# Designing a minibinder for a DUF4258 domain-containing protein

The target is a DUF4258 domain-containing protein from Chloroflexota.

Target sequence: MPYRVSNHAREEAQRRGIPMELIQQVMASPGQIVAAHRGRNAYQSKVEIDGALYLVRIIVELGDPTSIITVYRTSKIEKYWSSDE

Starting binder: DVEREREGFRSALATLEDQLPPRLLARARRIMRLSPGARRRLKREIQAELARQGDPEAIEALGDYVVAGERLERAIREERARQ

Structure prediction before any mutation:
């Protein structure tokens, strides 16, 4: 699936230690895709970073092409992770 | 320029919206309309609540939102000064 990454999303990912390779992996094979605010989707995966488990969340707006609006990681996995699987 | 800073603000707001509970988000959305002193006070109040919830990423998101808003304000001011 083609997508675009805004300059700001690239800068935020870099500042947060989220390499573009990880973004590509999550977008290609997300652990879950869940609804986010304002009709957006979150592509998310559990990732080990420096010996600790985080959830990487990639917030996208659907379109032609789909756009990555922002990327962040969070320690609060249970807040976002669907447990029905 | 103003459009680049607007996109940065939109991205910071999206991050904040994704992480803050509705009551805190409603307060945070108004923060950029406040004077600098009132803005610092409200930011501190919201961050204290997020700290009690153990959410350091949301605390960072609020800080990033305020910084992005200040960058946008500056860009708009500079554009008007050139007119």
């Amino acid at each position: 699936m083609p997508y675009r990454v805004s300059n700001h999303a690239r800068e935020e990912a870099q500042r947060r230690g989220i390499p573009m390779e990880l973004i590509q992996q999550v977008m290609a094979s997300p652990g879950q895709i869940v609804a986010a605010h304002r009709g957006r989707n979150a592509y998310q995966s559990k990732v080990e970073i420096d010996g600790a488990l985080y959830l990487v969340r990639i917030i996208v707006e659907l379109g032609d092409p789909t756009s990555i609006i922002t990327v962040y990681r969070t320690s609060k996995i249970e807040k976002y992770w669907s447990s029905d699987e | 320029d103003v459009e680049r800073e607007r996109e940065g603000f939109r991205s910071a707001l999206a991050t904040l919206e994704d992480q803050l509970p509705p009551r805190l988000l409603a307060r945070a959305r108004r923060i950029m309309r406040l004077s600098p002193g009132a803005r610092r006070r409200l930011k501190r109040e919201i961050q204290a609540e997020l700290a009690r919830q153990g959410d350091p990423e949301a605390i960072e998101a609020l800080g990033d939102y305020v910084v992005a808003g200040e960058r946008l304000e500056r860009a708009i001011r500079e554009e008007r000064a050139r007119q």

All structures and mutation effects described here come from computational prediction, and none has been measured.

## The first and fourth helices and the 54–55 loop

Once the binder's alanine 12 to methionine and glutamate 57 to lysine are introduced, the predicted interaction weakens sharply. The variant cannot be placed reliably on the target. Ala12 in helix 1 only grazes the target's His8, while Glu57 in helix 4 rests against the target's Thr74 and hydrogen-bonds to its Ser75 backbone. Either added bulk or reversed charge could be responsible.

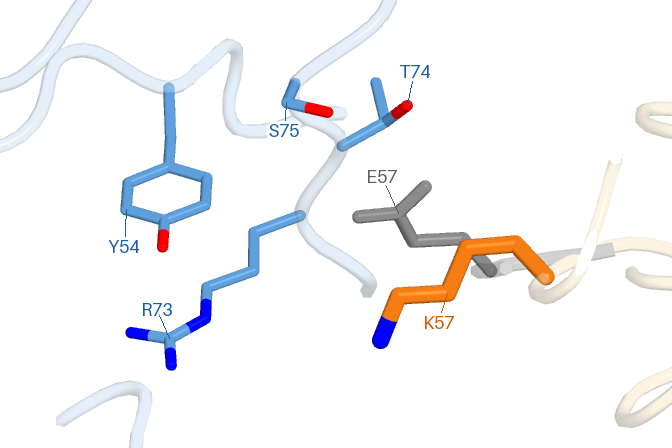
Glutamate 57 to lysine near the target's Arg73, Thr74 and Ser75, with the old side chain gray, the new one orange and target residues blue. These views use one predicted model apiece and draw its polar contacts as dashes; only those that persist from model to model count as bonds in the text.

Modelling arginine 10 to lysine with glycine 54 to isoleucine places the design far below the parent sequence, again without a dependable binding mode. Arg10 in helix 1 pairs with the target's Glu61 but sits near its positive Arg40. Lysine keeps that charge, whereas isoleucine may strain the loop where the flexible Gly54 skims the target's Lys76.

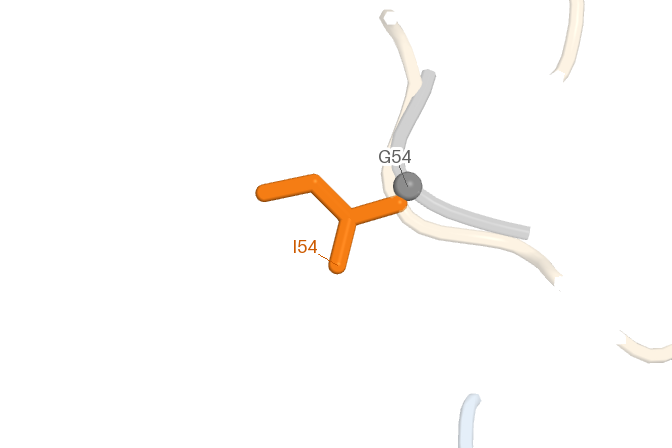
Glycine 54 to isoleucine, overlaid on the earlier pose, with no target residue near enough to draw.

With glycine 8 to threonine and aspartate 18 to phenylalanine, predicted affinity is much lower, and the binder's position is uncertain. Both sites are in helix 1. Gly8 lies just beside the target's His8, and Asp18 forms a salt bridge with the target's Arg57 and a hydrogen bond with its Tyr72. Phenylalanine's ring can provide neither bond, though threonine may also crowd the interface.

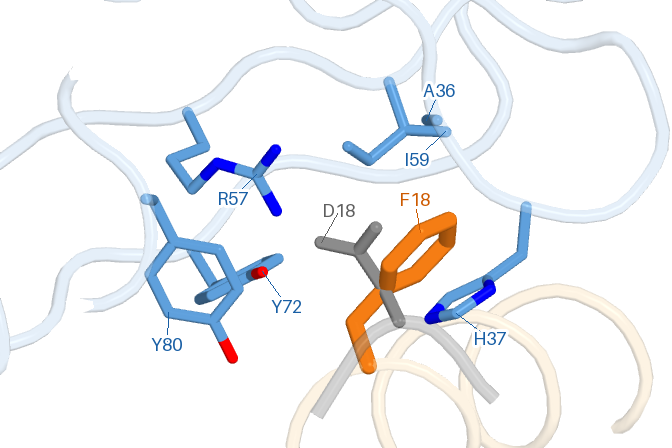
Aspartate 18 to phenylalanine among the target's His37, Arg57, Ile59, Tyr72 and Tyr80.

A quick look at glutamine 19 to leucine with proline 56 to asparagine: predicted to hurt binding. Leu19, in helix 1, keeps glutamine's contacts with the target's Tyr72 and Lys79 and adds its Tyr80. Position 56 in helix 4 stays off the interface. However, the binder's Gln53 loses the target's Lys76 and its Glu60 loses the target's Arg15, suggesting a shift that outweighs the new contact.

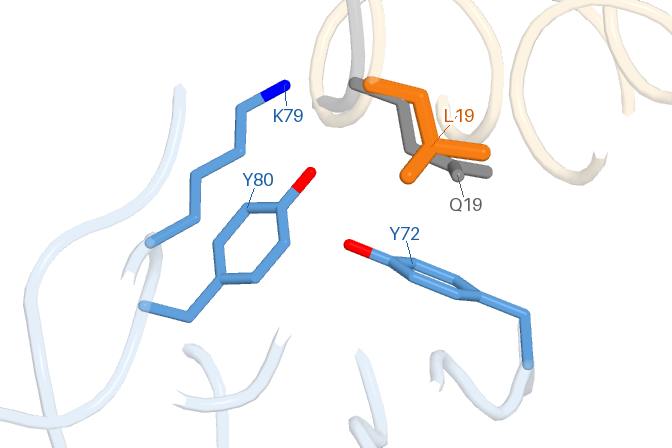
Glutamine 19 to leucine beside the target's Tyr72, Lys79 and Tyr80.

## Helix 1 along the target's strands and His8

For arginine 10 to glutamate with aspartate 18 to asparagine, the predicted effect is about neutral, and the parent sequence stays. Glu10 trades the salt bridge to the target's Glu61 for one to its Arg38. Asn18 still lies against the target's Ile59 and Tyr72 but, being uncharged, gives up the salt bridge to its Arg57. A gain and a loss may be cancelling.

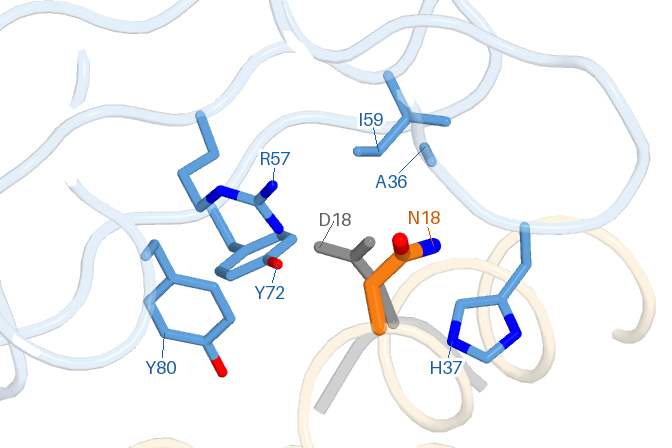
Aspartate 18 to asparagine near the target's Arg57, Ile59, Tyr72 and Tyr80.

When arginine 4 to tyrosine accompanies arginine 10 to glutamate, the modelled interaction strengthens. Arg4 has no lasting target contact, whereas Tyr4 sets its ring against the target's His8. Glu10 again pairs with the target's Arg38 and removes a positive charge from beside its Arg40, this time with the binder's Asp18 intact. Both mutations plausibly help, and both enter the parent sequence.

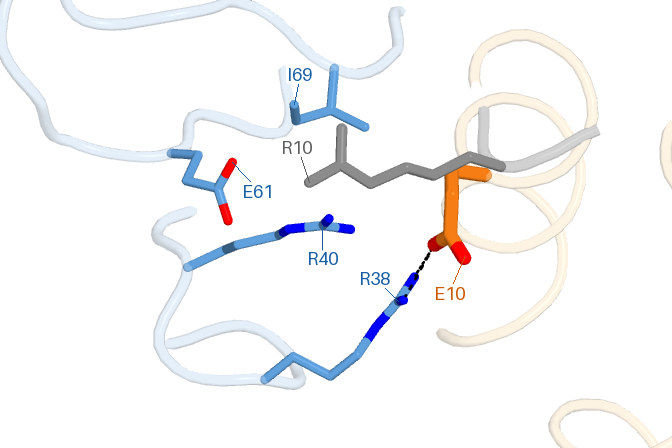
Arginine 10 to glutamate near the target's Arg38, Arg40 and Glu61.

Glutamate 7 to aspartate with glutamine 53 to glutamate falls below the parent sequence in predicted binding. Position 7 only brushes the target's His8 with either side chain. In helix 3, Gln53 hydrogen-bonds to the target's Lys76 and Lys79, but Glu53 holds neither, despite its complementary charge. The binder's Glu10 also loses its salt bridge, so the cost may be spread out.

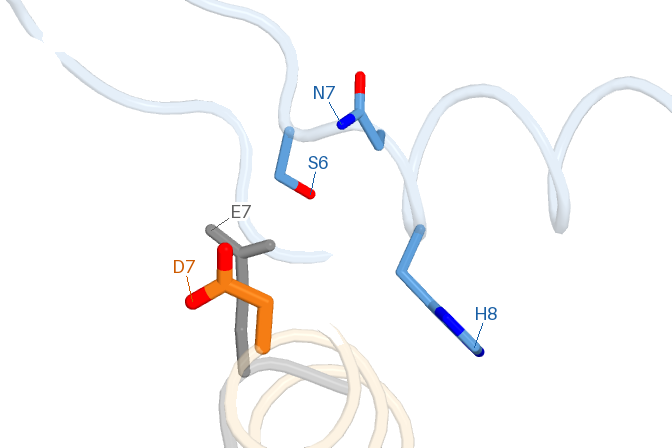
Glutamate 7 to aspartate beside the target's Ser6, Asn7 and His8.

The variant carrying glutamate 10 to glutamine and serine 11 to asparagine appears, by prediction, to have far lower affinity. Neutral Gln10 loses the salt bridge to the target's Arg38. Asn11 keeps serine's hydrogen bond to the target's Ile69 backbone and adds one to its Ser6, but that does not compensate. Lost charge and extra bulk are both plausible causes.

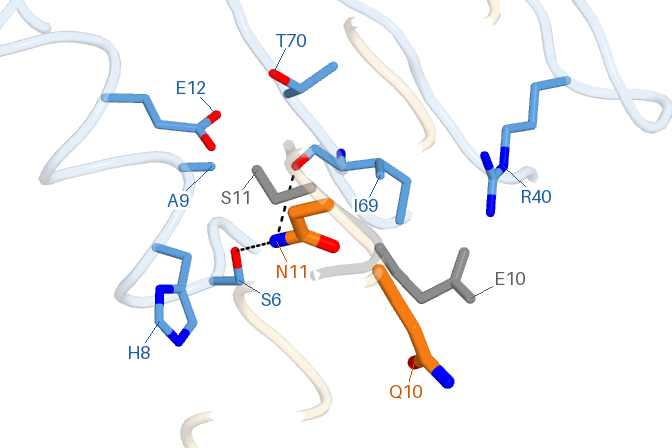
Serine 11 to asparagine and glutamate 10 to glutamine near the target's Ser6, His8, Arg40, Ile69 and Thr70.

Next, tyrosine 4 to arginine with glycine 8 to alanine: expected to hurt binding badly. Going back to arginine removes the ring from the target's His8. Ala8 now touches that histidine, and the binder's Ser11 gains hydrogen bonds, yet neither rescues the design. This fits a useful role for Tyr4, although even a methyl group at position 8 might be unwelcome.

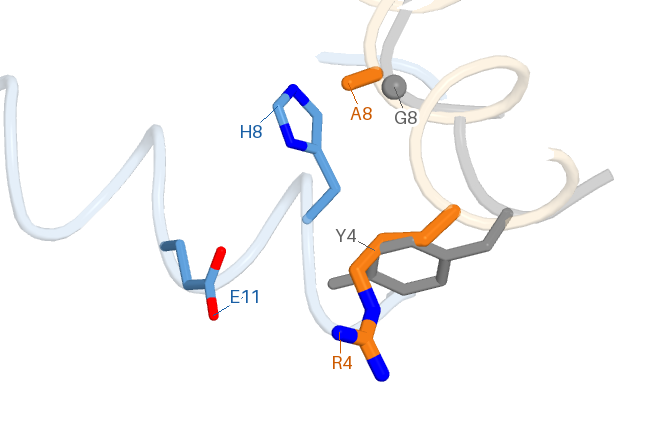
Tyrosine 4 to arginine and glycine 8 to alanine beside the target's His8 and Glu11.

Glutamate 17 to glutamine plus aspartate 55 to histidine is strongly unfavorable in the prediction, which finds no trustworthy arrangement. Glu17 in helix 1 forms a salt bridge with the target's Arg38, and Asp55 in the loop contacts the target's Thr74 and Lys76. Each mutation removes an acid beside a basic residue, probably weakening the electrostatic match.

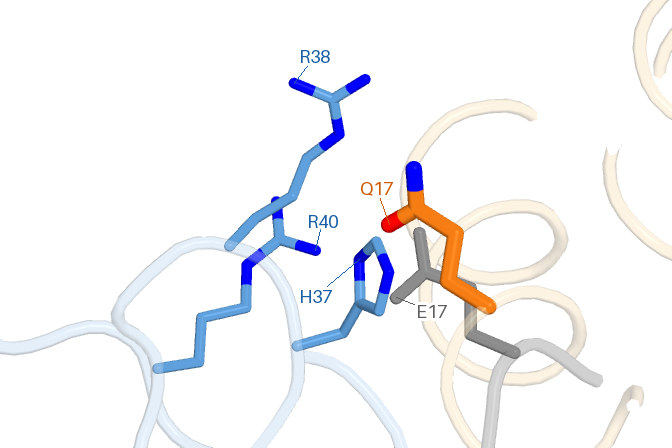
Glutamate 17 to glutamine near the target's His37, Arg38 and Arg40.

Once glycine 8 to leucine and serine 11 to glutamate go in, the predicted interaction becomes much weaker and the binder has no clear placement. Gly8 adjoins the target's His8, and Ser11 reaches its Ile69 backbone. These small residues sit a helical turn apart, so larger ones may hold the helix away from the target.

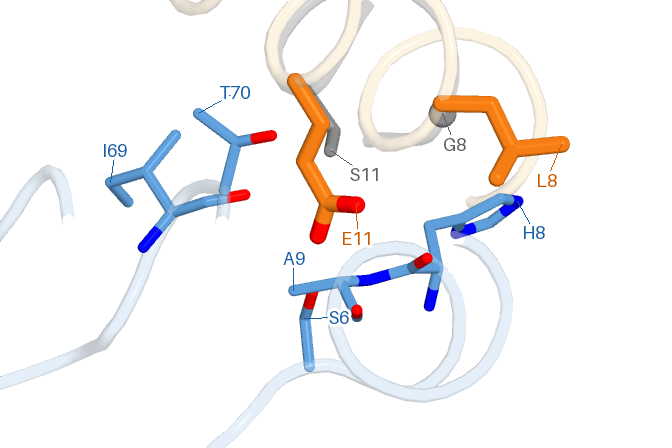
Serine 11 to glutamate and glycine 8 to leucine, overlaid on the earlier pose near the target's His8, Ile69 and Thr70.

## Around the target's Thr70 and Tyr72

The prediction puts threonine 15 to isoleucine with alanine 51 to valine far above the parent sequence. In helix 1, Thr15 hydrogen-bonds to the target's Thr70 and touches its Tyr72, while Ile15 trades that bond for nonpolar contact with both. The binder's Ser11 now bonds to the target's Thr70, Glu10 reaches its Arg40, and Tyr4 meets its Glu11. Position 51 in helix 3 makes no lasting target contact, so Ile15 is the likelier contributor, though it is not tested alone. Both mutations are carried forward.

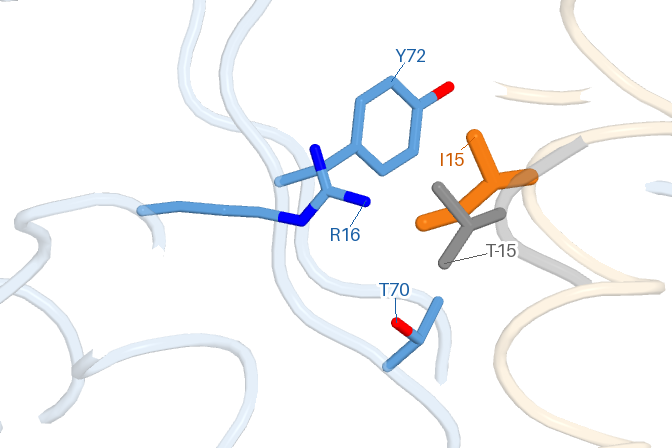
Threonine 15 to isoleucine beside the target's Arg16, Thr70 and Tyr72.

With isoleucine 15 to asparagine and aspartate 64 to glutamate, computed affinity is much lower. Asn15 restores a hydrogen bond to the target's Thr70 but loses contact with its Tyr72. Glu64, in helix 4, keeps aspartate's salt bridges to the target's Arg15 and Arg16. This suggests that nonpolar contact matters more than hydrogen bonding at position 15.

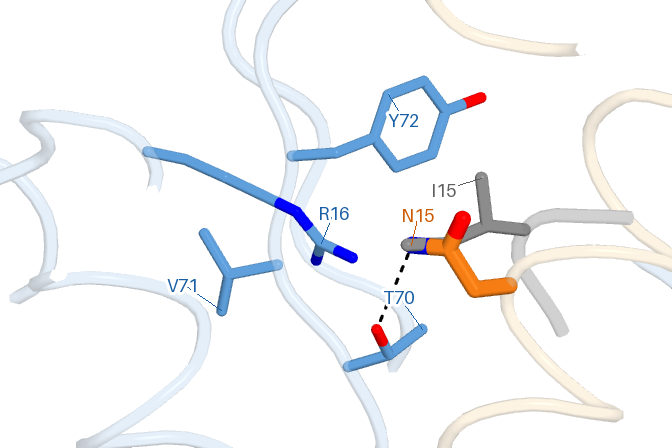
Isoleucine 15 to asparagine near the target's Thr70, Val71 and Tyr72.

## The start of helix 1 and the Glu57 patch

A check of tyrosine 4 to phenylalanine with glutamate 5 to lysine: predicted to hurt binding greatly. Phe4 still meets the target's His8, but it lacks the hydroxyl with which Tyr4 can hydrogen-bond to the target's Glu11, and that contact disappears. Position 5 stays off the interface, although a positive charge there could act at a distance.

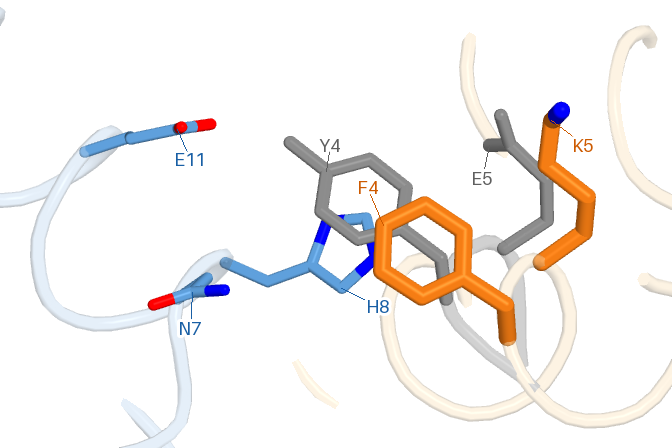
Tyrosine 4 to phenylalanine and glutamate 5 to lysine near the target's Asn7, His8 and Glu11.

For tyrosine 4 to tryptophan with glutamate 5 to threonine, the modelled effect is strongly unfavorable. The larger ring touches the target's Asn7 and His8 but also misses its Glu11, and Thr5 makes no lasting contact. An aromatic ring alone seems insufficient at position 4, with the caveat that both ring swaps also remove the binder's Glu5.

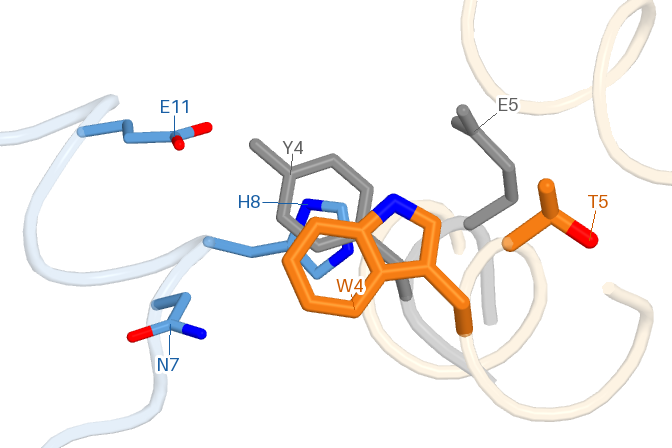
Tyrosine 4 to tryptophan and glutamate 5 to threonine near the target's Asn7, His8 and Glu11.

After glutamate 7 to alanine and glutamate 57 to alanine, the predicted interaction weakens greatly. In the parent sequence, Glu7 leans on the target's His8, and Glu57 hydrogen-bonds to the target's Thr74 and Ser75 while touching its Lys76. The short, nonpolar alanines keep only glancing contacts, so both truncations may contribute.

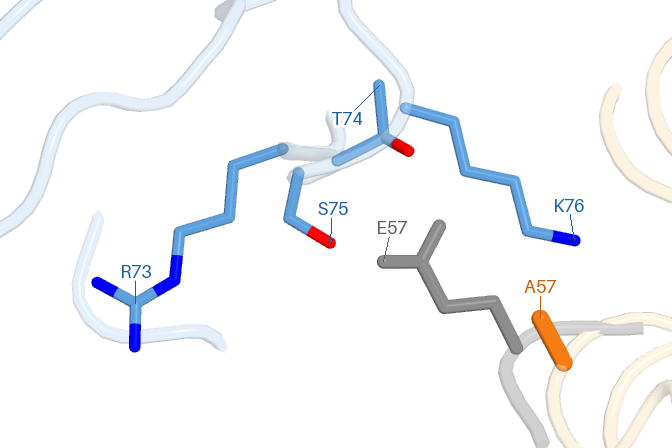
Glutamate 57 to alanine beside the target's Thr74, Ser75 and Lys76.

Serine 11 to threonine with leucine 13 to arginine lands far below the parent sequence in predicted binding. Thr11 touches the target's Thr70 but no longer hydrogen-bonds to it. Arg13 replaces a helix 1 leucine lying against the target's Arg38, bringing like charges together, and the binder's Glu10 loses its salt bridge there. Repulsion and crowding are both reasonable explanations.

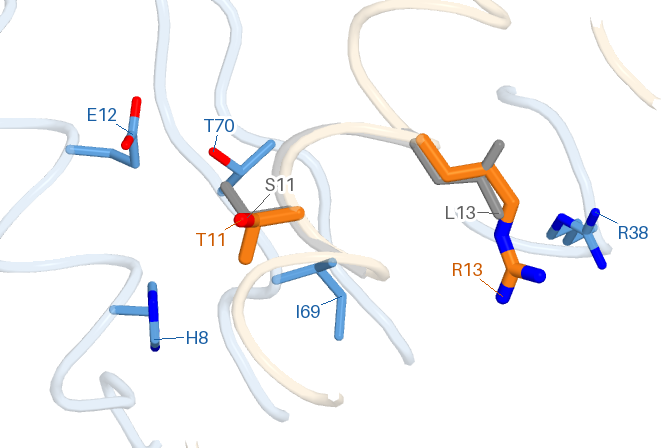
Serine 11 to threonine and leucine 13 to arginine near the target's Arg38, Ile69 and Thr70.

With glycine 8 to asparagine and glutamate 57 to aspartate, expected affinity is much lower. Asn8 gains a hydrogen bond to the target's His8. Asp57 keeps its charge and still touches the target's Lys76, but loses the bonds to its Thr74 and Ser75, probably because it is too short. Added bulk at position 8 may also count.

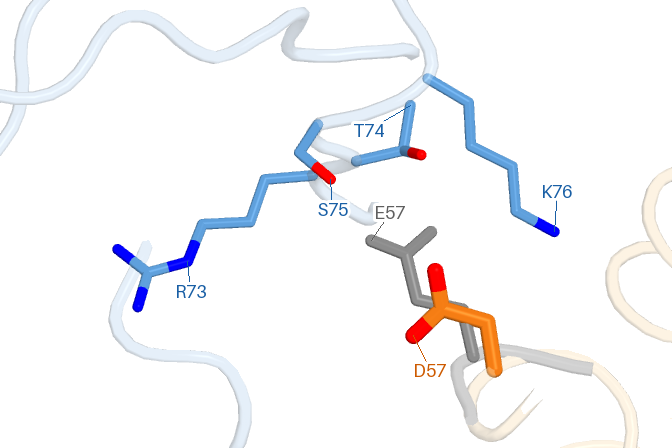
Glutamate 57 to aspartate beside the target's Thr74, Ser75 and Lys76.

## What the target wants from a binder

The best design combines arginine 4 to tyrosine, arginine 10 to glutamate, threonine 15 to isoleucine and alanine 51 to valine. It is predicted to bind far better than the starting binder, with a confidently modelled interface.

Final binder: DVEYEREGFESALAILEDQLPPRLLARARRIMRLSPGARRRLKREIQAELVRQGDPEAIEALGDYVVAGERLERAIREERARQ

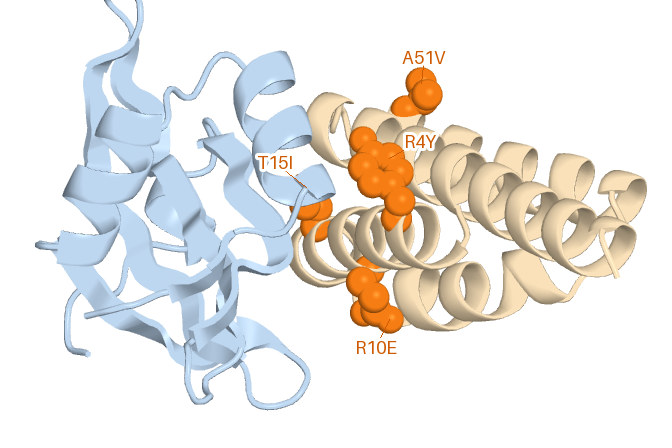
The final complex, with the target pale blue, the binder pale orange and side chains that differ from the start as orange spheres.

Since the mutations come in pairs, individual preferences remain inferences. The predictions favor helix 1 as the main binding surface, with Tyr4 offering a ring and hydroxyl to the target's His8 and Glu11, and nonpolar Ile15 covering the target's Thr70 and Tyr72. Between them, small residues are preferred, since every design enlarging the binder's Gly8 or Ser11 fares much worse.

They also favor acids facing the target's basic residues: Glu10 for its Arg38 and Arg40, Glu17 for its Arg38, Asp55 for its Lys76, and Asp64 for its Arg15 and Arg16. The binder's Asp18 pairs with the target's Arg57, although asparagine appears tolerable alongside Glu10. Polar Gln19 and full-length Glu57 supply hydrogen bonds to the target's stretch from Thr74 to Tyr80.

The changes to avoid, on these predictions, are positive charge beside the target's Arg38, a polar side chain at binder position 15, a bulky ring at 18, loss of the tyrosine hydroxyl at 4, and a shorter or positive residue at 57.